# Mutating a nanobody against WhiB

The target is the transcriptional regulator WhiB from Actinomycetota: MDDWRDHAACRHEDPDLFFPIGTTGPTLVQTEQAKAVCRRCSVQEQCLRWAVDTGQFIGIWGGTSENERRALRRRAG

The starting nanobody, numbered sequentially along its chain, is: QVQLVESGGGLVQAGGSLRLSCTASGYSFSDFVMAWYRQAPGKERELVAAILRNGRTGYADSVKGRFTISRDNTKNTVSLQMDSLKPEDTAVYYCNANAGYSRDYFGGNFWGQGTQVTVSS

Folding the sequences together gives this model.
């Protein structure tokens, strides 16, 4: 049904990579590593739209953090 | 369908403690990233604590050192021990389960109904 999920680059990575928690230097590095995976993902745009539409809170989705998605939802509203 | 049921909320004096529990039913609890969020009146829902599939934990700066998240995959339970409570901790606390990038439930996101925590001065 949702073919784009089968093509997502993140499915071949450590799943915990995409759930950075905290504000420390290592967490910032982890966040950028996760975003780099998303940037090379052929379905990044579909993932982002889906994450915003479904209200994903925690995690990196479509190359975006929780705060970035909150900002996107406010602008759309 | 995954169902999450919170318990342990209530009224407590500042400096006191509460332990919140969230029990999951339905699908593969061990595959979820579990979290507690809270929402005070007039504010956005905010992350309080999370615990990853591998057991790593993280906390909002405002609760570090006071709150401890833990999980028991054999009982499908995630807990939040809240010590040294302050009036600003007053909120509805929500249990959250996220399937992450799992093969079966990619991005599945589930919430409990919430439990009220009120800290009096």
């Amino acid at each position: 049904m949702d073919d784009w999920r089968d093509h997502a680059a993140c499915r071949h990575e450590d799943p915990d990579l995409f759930f950075p928690i905290g504000t420390t230097g290592p967490t910032l590095v982890q966040t950028e590593q996760a975003k780099a995976v998303c940037r090379r993902c052929s379905v990044q745009e579909q993932c982002l739209r889906w994450a915003v539409d479904t209200g994903q809170f925690i995690g990196i989705w479509g190359g975006t953090s929780e705060n970035e998605r909150r900002a996107l939802r406010r602008r759309a509203g | 369908q995954v169902q999450l049921v919170e318990s342990g909320g209530g009224l407590v004096q500042a400096g006191g403690s509460l332990r919140l529990s969230c029990t999951a039913s339905g699908y593969s609890f061990s595959d979820f990233v579990m979290a507690w969020y809270r929402q005070a009146p007039g504010k956005e829902r905010e992350l309080v604590a999370a615990i990853l599939r591998n057991g790593r934990t993280g906390y909002a700066d405002s609760v570090k050192g006071r709150f401890t998240i833990s999980r028991d995959n054999t009982k499908n339970t995630v807990s939040l021990q809240m010590d040294s409570l302050k009036p600003e901790d007053t909120a509805v606390y929500y249990c959250n389960a996220n399937a992450g990038y799992s093969r079966d439930y990619f991005g599945g996101n589930f919430w409990g109904q919430g439990t009220q925590v009120t800290v009096s001065s």

Every structure and binding outcome here comes from prediction, not measurement.

## Mutant 1

Problem: Should I expect the binder mutations Asn54Ser (CDR2) and Asn109Gln (CDR3) to boost binding?

Solution: Yes, a boost is predicted. Ser54 keeps the hydrogen bond to target Asp16. Asn109 only grazes the target, whereas the longer Gln109 hydrogen-bonds to the backbone of target Gly55 and Phe57. That reach may explain the gain, though neither mutation is tested alone. This becomes the working design.

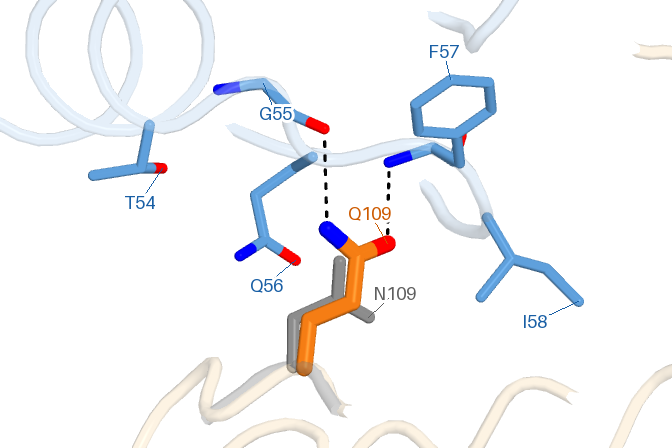
Asn109Gln near target Gly55, Gln56 and Phe57, with the old side chain gray, the new one orange and target residues blue. Each close-up shows one of several predicted models, with close polar atoms joined by dashes; some don't hold up in repeat predictions, and the text doesn't count them.

## Mutant 2

Problem: Sort Leu52Tyr (CDR2) with Arg103Met and Gln109Phe (CDR3) into one of three bins: stronger binder, weaker binder, or no change.

Solution: Weaker binder, as modelled. No reliable pose emerges, so explanations are tentative. Tyrosine may crowd the spot where Leu52 meets target Asp16 and Phe19, and phenylalanine lacks glutamine's hydrogen-bonding amide. Removing Arg103's positive charge near target Arg11 does not rescue the mutant.

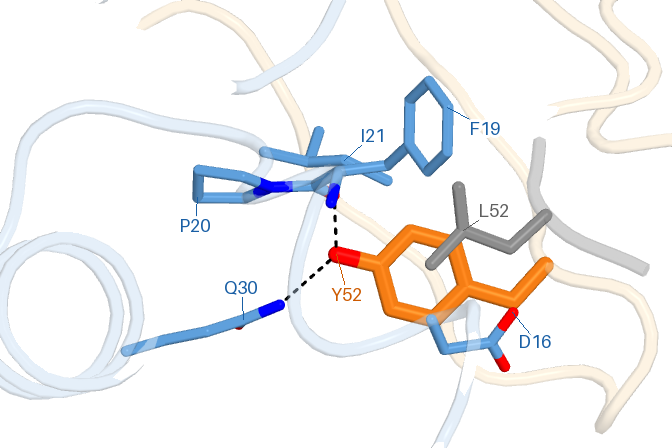
Leu52Tyr near target Asp16, Phe19 and Ile21.

## Mutant 3

Problem: Does the CDR2 mutant with Leu52Phe and Gly58Ser hold the target more tightly?

Solution: Seemingly not; its predicted grip loosens greatly, and its placement is uncertain. A rigid ring may not fit leucine's place against target Asp16 and Phe19, or serine may intrude where Gly58 skims target Ile21.

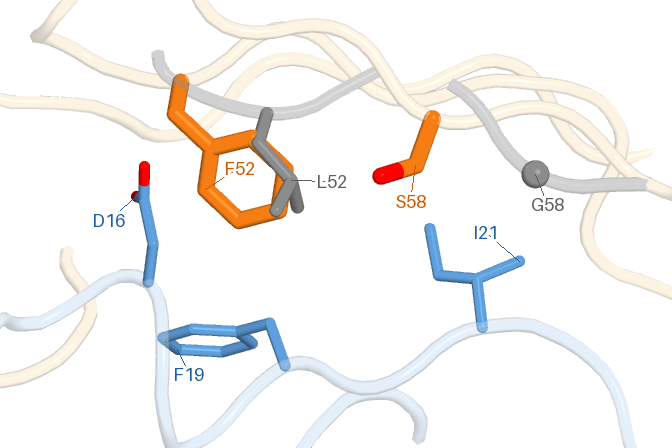
Leu52Phe and Gly58Ser near target Asp16, Phe19 and Ile21.

## Mutant 4

Problem: Tell me plainly whether Val33Ala (CDR1) with Phe106Trp (CDR3) helps or harms binding.

Solution: It harms predicted binding. Trp106 adds packing against target Ala8, Cys10 and Arg11, but the short Ala33 loses valine's contact with target Phe19. Binder Tyr37 also loses its hydrogen bond to the backbone of target Ile58. The losses seem to outweigh the gain, and the working design stands.

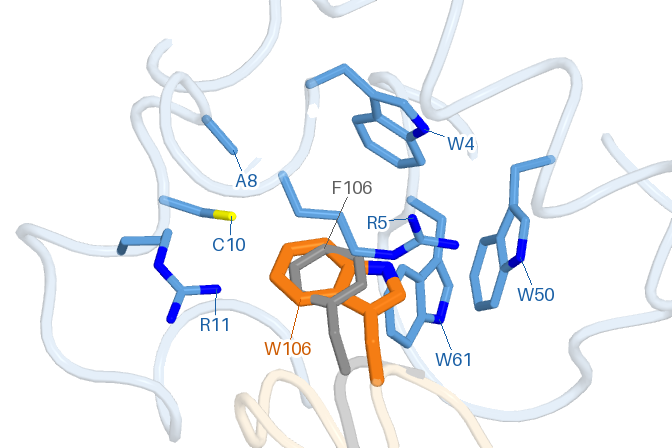
Phe106Trp among target Trp4, Ala8, Cys10, Arg11, Trp50 and Trp61.

## Mutant 5

Problem: Should I expect Arg53Glu (CDR2) with Gly107Arg (CDR3) to boost binding?

Solution: No, expect a steep decline. In the working design, Arg53 rests on target Pro15 and Gly107's backbone hydrogen-bonds to target Gln56. The charge reversal or the added bulk could disrupt these contacts, but there is no dependable pose to tell which.

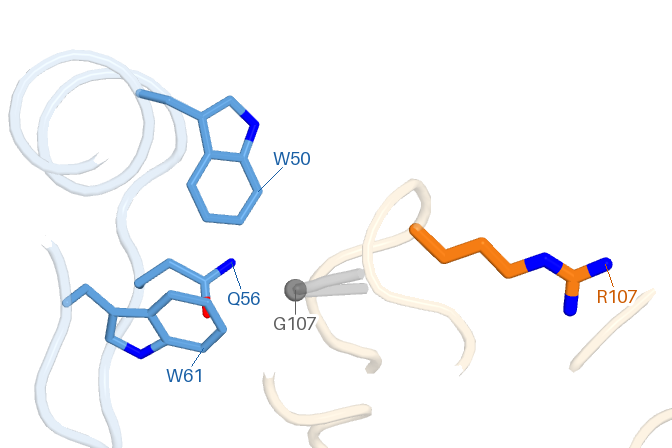
Gly107Arg, laid onto the earlier design's pose, near target Trp50, Gln56 and Trp61.

## Mutant 6

Problem: Which bin fits Tyr101Lys with Phe106Trp, both in CDR3: stronger binder, weaker binder, or no change?

Solution: Stronger binder, by prediction. Lys101 preserves tyrosine's packing against target Cys10, Phe18 and Trp61 and its hydrogen bond to the backbone of target Ile60. Trp106 keeps phenylalanine's contacts and again adds target Ala8, Cys10 and Arg11. The larger ring plausibly fills this patch better, though its effect is not isolated. Both mutations carry forward.

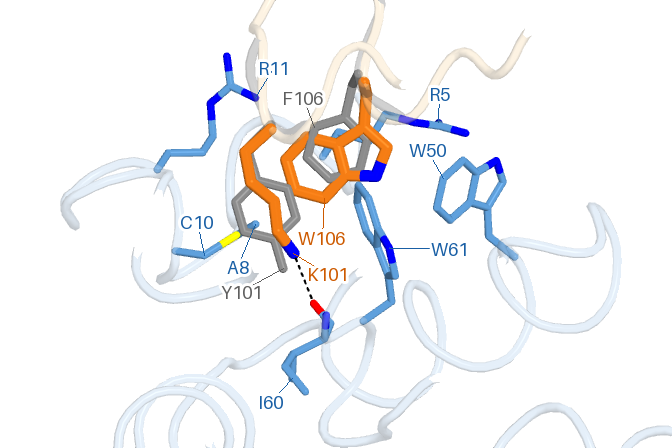
Phe106Trp and Tyr101Lys near target Ala8, Cys10, Arg11, Ile60 and Trp61.

## Mutant 7

Problem: Does the CDR3 mutant with Asn98Thr and Lys101His hold on more tightly?

Solution: Seemingly not; its modelled grip stays similar. Both positions keep their packing, but Thr98 drops the hydrogen bond to target Gln56 and His101 drops the one to target Ile60. Packing may matter more here than those bonds. The working design is unchanged.

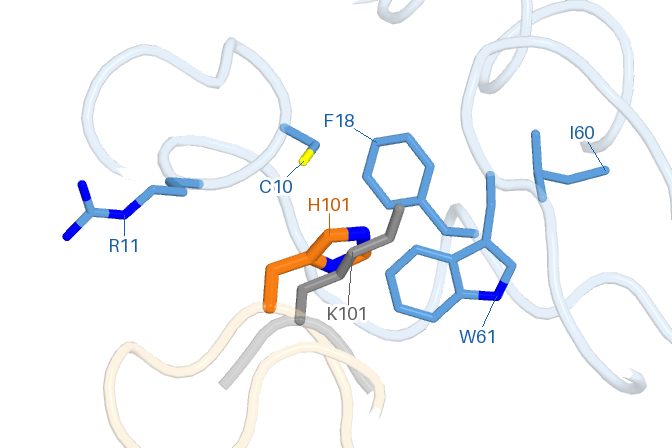
Lys101His near target Cys10, Phe18, Ile60 and Trp61.

## Mutant 8

Problem: Tell me plainly whether Leu52Phe with Gly58Ser helps or harms the current working design.

Solution: It harms predicted binding severely, again leaving no trustworthy pose. Leu52 here nestles against target Asp16, Phe19 and Ile21, and the revised CDR3 apparently cannot offset the disturbance to CDR2.

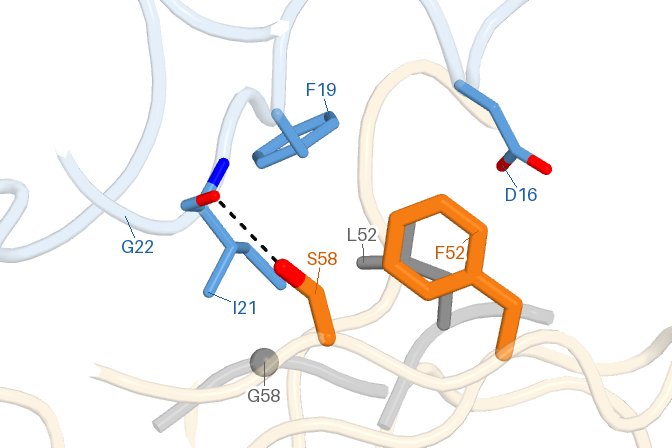
Leu52Phe and Gly58Ser near target Asp16, Phe19, Ile21 and Gly22.

## Mutant 9

Problem: Should I expect Asn98Thr, Lys101His and Gly108Leu, all in CDR3, to boost binding?

Solution: Yes, a boost is predicted. Only Gly108Leu separates this from mutant 7, so it makes the difference in this setting. Position 108 has no lasting target contact before or after, so leucine may act by shaping the loop. His101 now adds target Phe19 and keeps the bond to target Ile60, while binder Arg103 trades repulsion from target Arg11 for a salt bridge with target Asp3. All three mutations are kept.

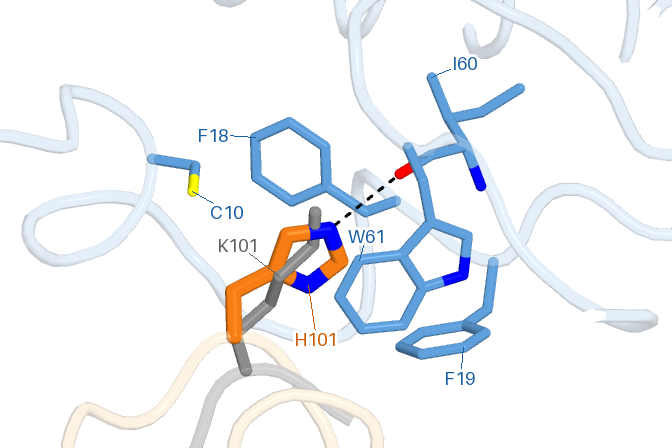
Lys101His among target Cys10, Phe18, Phe19, Ile60 and Trp61.

## Mutant 10

Problem: Sort Leu52Ala (CDR2) with Thr98Asn (CDR3): stronger binder, weaker binder, or no change?

Solution: A much weaker binder, as computed. Ala52 loses target Phe19 and only brushes target Asp16, probably leaving a gap. Asn98 regains its hydrogen bond to target Gln56, but binder Arg103 loses its salt bridge to target Asp3.

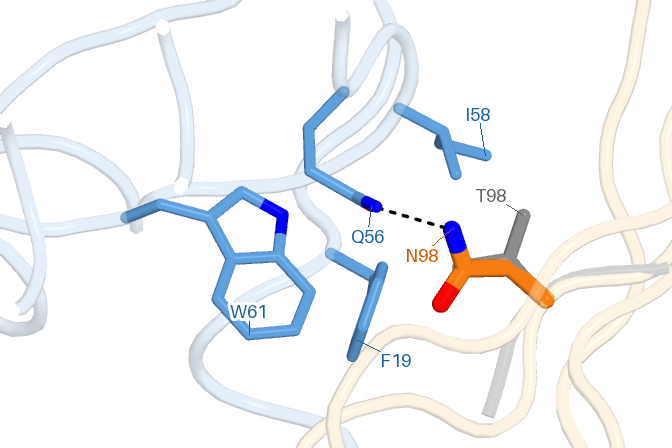
Thr98Asn near target Gln56 and Ile58.

## Mutant 11

Problem: Does the mutant with Arg53Phe (CDR2), Arg103Tyr and Trp106Asp (both CDR3) hold on more tightly?

Solution: Seemingly not; its predicted grip loosens. Tyr103 forfeits arginine's salt bridges to target Asp3 and Asp6, and the small, charged Asp106 leaves the hydrophobic patch around target Trp4, Trp50 and Trp61. Phe53 gains packing against target Pro15 and Phe19, apparently too little to compensate.

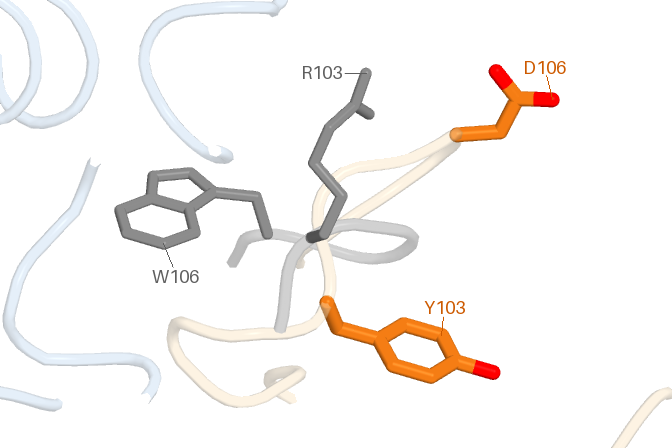
Trp106Asp and Arg103Tyr, with the old binder laid onto the new pose.

## Mutant 12

Problem: Tell me plainly whether Val33Met (CDR1) with Asn96Phe (CDR3) helps or harms binding.

Solution: It greatly harms modelled binding. Both larger side chains now press against target Ile58, while binder Tyr37 loses its hydrogen bonds to that residue's backbone and to target Glu66. The extra bulk may wedge the framework away.

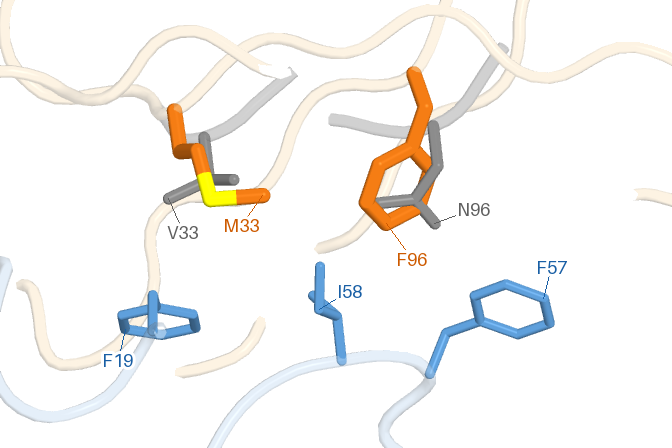
Val33Met and Asn96Phe near target Phe19, Phe57 and Ile58.

## Mutant 13

Problem: Should I expect Asp31Leu (CDR1) with Tyr59Phe (CDR2) to boost binding?

Solution: Yes, expect a boost, though the local contacts do not explain it. Both side chains become less polar, but position 31 still has no stable target contact and position 59 still only grazes target Ile21 and Gly22. Elsewhere, binder Gln109 recovers a hydrogen bond to the backbone of target Phe57. Both mutations join the working design.

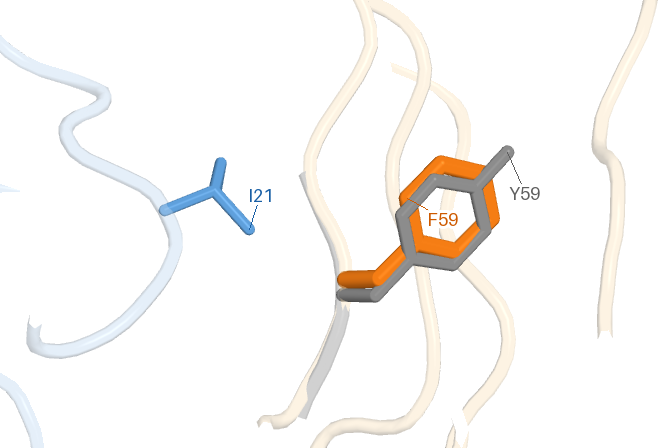
Tyr59Phe near target Ile21.

## Mutant 14

Problem: Which bin fits His101Ala with Gly107Thr, both in CDR3: stronger binder, weaker binder, or no change?

Solution: A far weaker binder, by prediction. Ala101 gives up all of histidine's packing and hydrogen bonding, and Thr107 loses glycine's backbone bond to target Gln56. Binder Arg103 also leaves target Asp3, suggesting that the wider loop is unsettled.

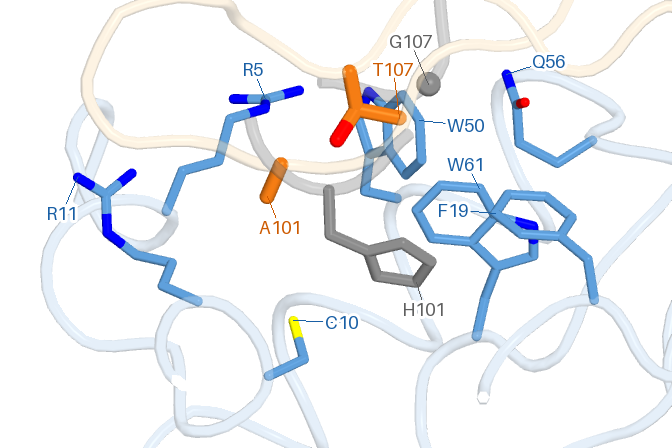
His101Ala and Gly107Thr near target Cys10, Phe19, Gln56 and Trp61.

## Mutant 15

Problem: Does the mutant with Phe59Tyr (CDR2) and Thr98Ile (CDR3) hold on more tightly?

Solution: Seemingly not; its computed grip loosens. Ile98 keeps target Ile58 and adds target Trp61, but Tyr59 slips away from target Gly22 and binder Gln109 loses its bond to target Phe57. Either mutation could be responsible.

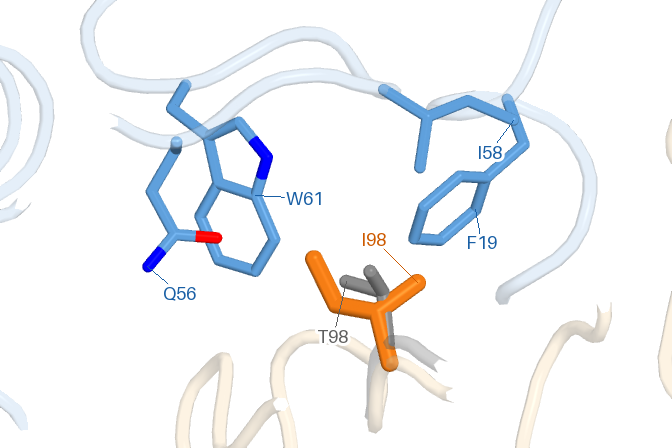
Thr98Ile near target Ile58 and Trp61.

## Mutant 16

Problem: Tell me plainly whether Arg56Met (CDR2) with Ala99Pro (CDR3) helps or harms binding.

Solution: It sharply harms predicted binding. The direct losses are faint contacts, Arg56's with target Asp16 and Ala99's with target Phe19 and Trp61. However, binder Thr98 also leaves target Ile58 and binder Arg103 leaves target Asp3, so proline's constrained backbone may distort CDR3.

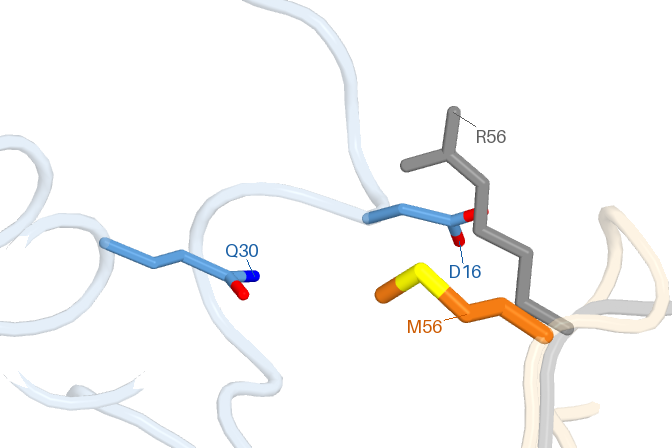
Arg56Met near target Asp16 and Gln30.

## Mutant 17

Problem: Should I expect Ala35Val (CDR1) with Gly100Arg (CDR3) to boost binding?

Solution: No, expect a large decline. Both positions make closer contact: Val35 with target Ile58, and Arg100 with target Phe18, Phe19, Ile60 and Trp61. But binder His101 loses target Cys10, Phe18 and Phe19, so arginine seems to displace a better-suited neighbor.

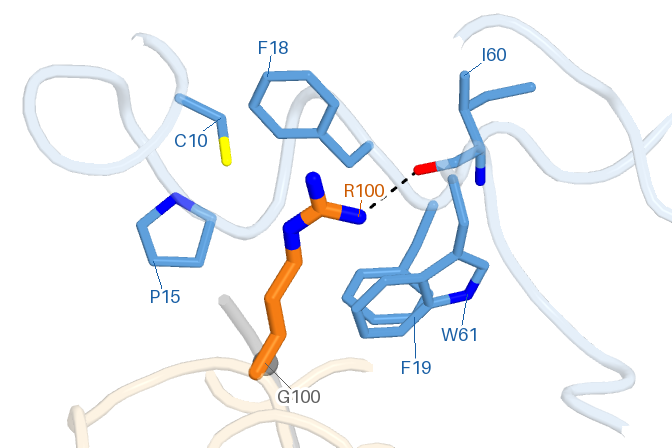
Gly100Arg near target Phe18, Phe19, Ile60 and Trp61.

## What WhiB wants from a binder

Mutant 13 is the best overall, with far better predicted binding than the start and a moderately confident interface. It carries Asp31Leu, Asn54Ser, Tyr59Phe, Asn98Thr, Tyr101His, Phe106Trp, Gly108Leu and Asn109Gln.

Its sequence is: QVQLVESGGGLVQAGGSLRLSCTASGYSFSLFVMAWYRQAPGKERELVAAILRSGRTGFADSVKGRFTISRDNTKNTVSLQMDSLKPEDTAVYYCNATAGHSRDYWGLQFWGQGTQVTVSS

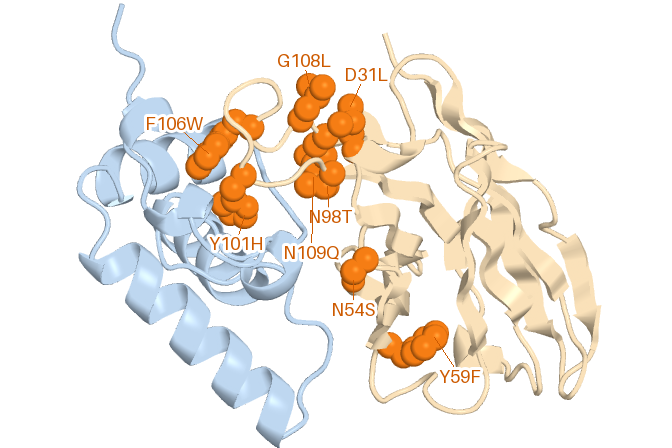
The final complex, with the target pale blue, the binder pale orange and side chains that differ from the start as orange spheres.

The predictions favor a CDR3 that covers the target's aromatic surface. That means a large aromatic at binder position 106 against target Trp4, Trp50 and Trp61, and a side chain at 101 that both packs and hydrogen-bonds, as histidine, lysine and tyrosine can. Around these, binder Arg103 pairs with target Asp3 and Asp6, while binder Gly107 and Gln109 hydrogen-bond along target Gly55 to Phe57. Binder Leu108 appears to help indirectly.

Outside CDR3, the favored designs keep the medium-sized aliphatic Val33 and Leu52 against target Phe19, and a small polar residue at 54 for target Asp16. The binder's framework residues Tyr37, Arg45 and Trp111 surround target Phe57, and its Glu44 pairs with target Arg74, though none of these is tested by mutation.

The unfavorable changes all come in combinations, so individual blame is inferred. The predictions argue against aromatics or alanine at binder position 52, small residues at 101 or 106, proline at 99, and replacing Gly100 or Gly107. They also disfavor extra bulk near target Ile58, where new contacts repeatedly come with the loss of established ones.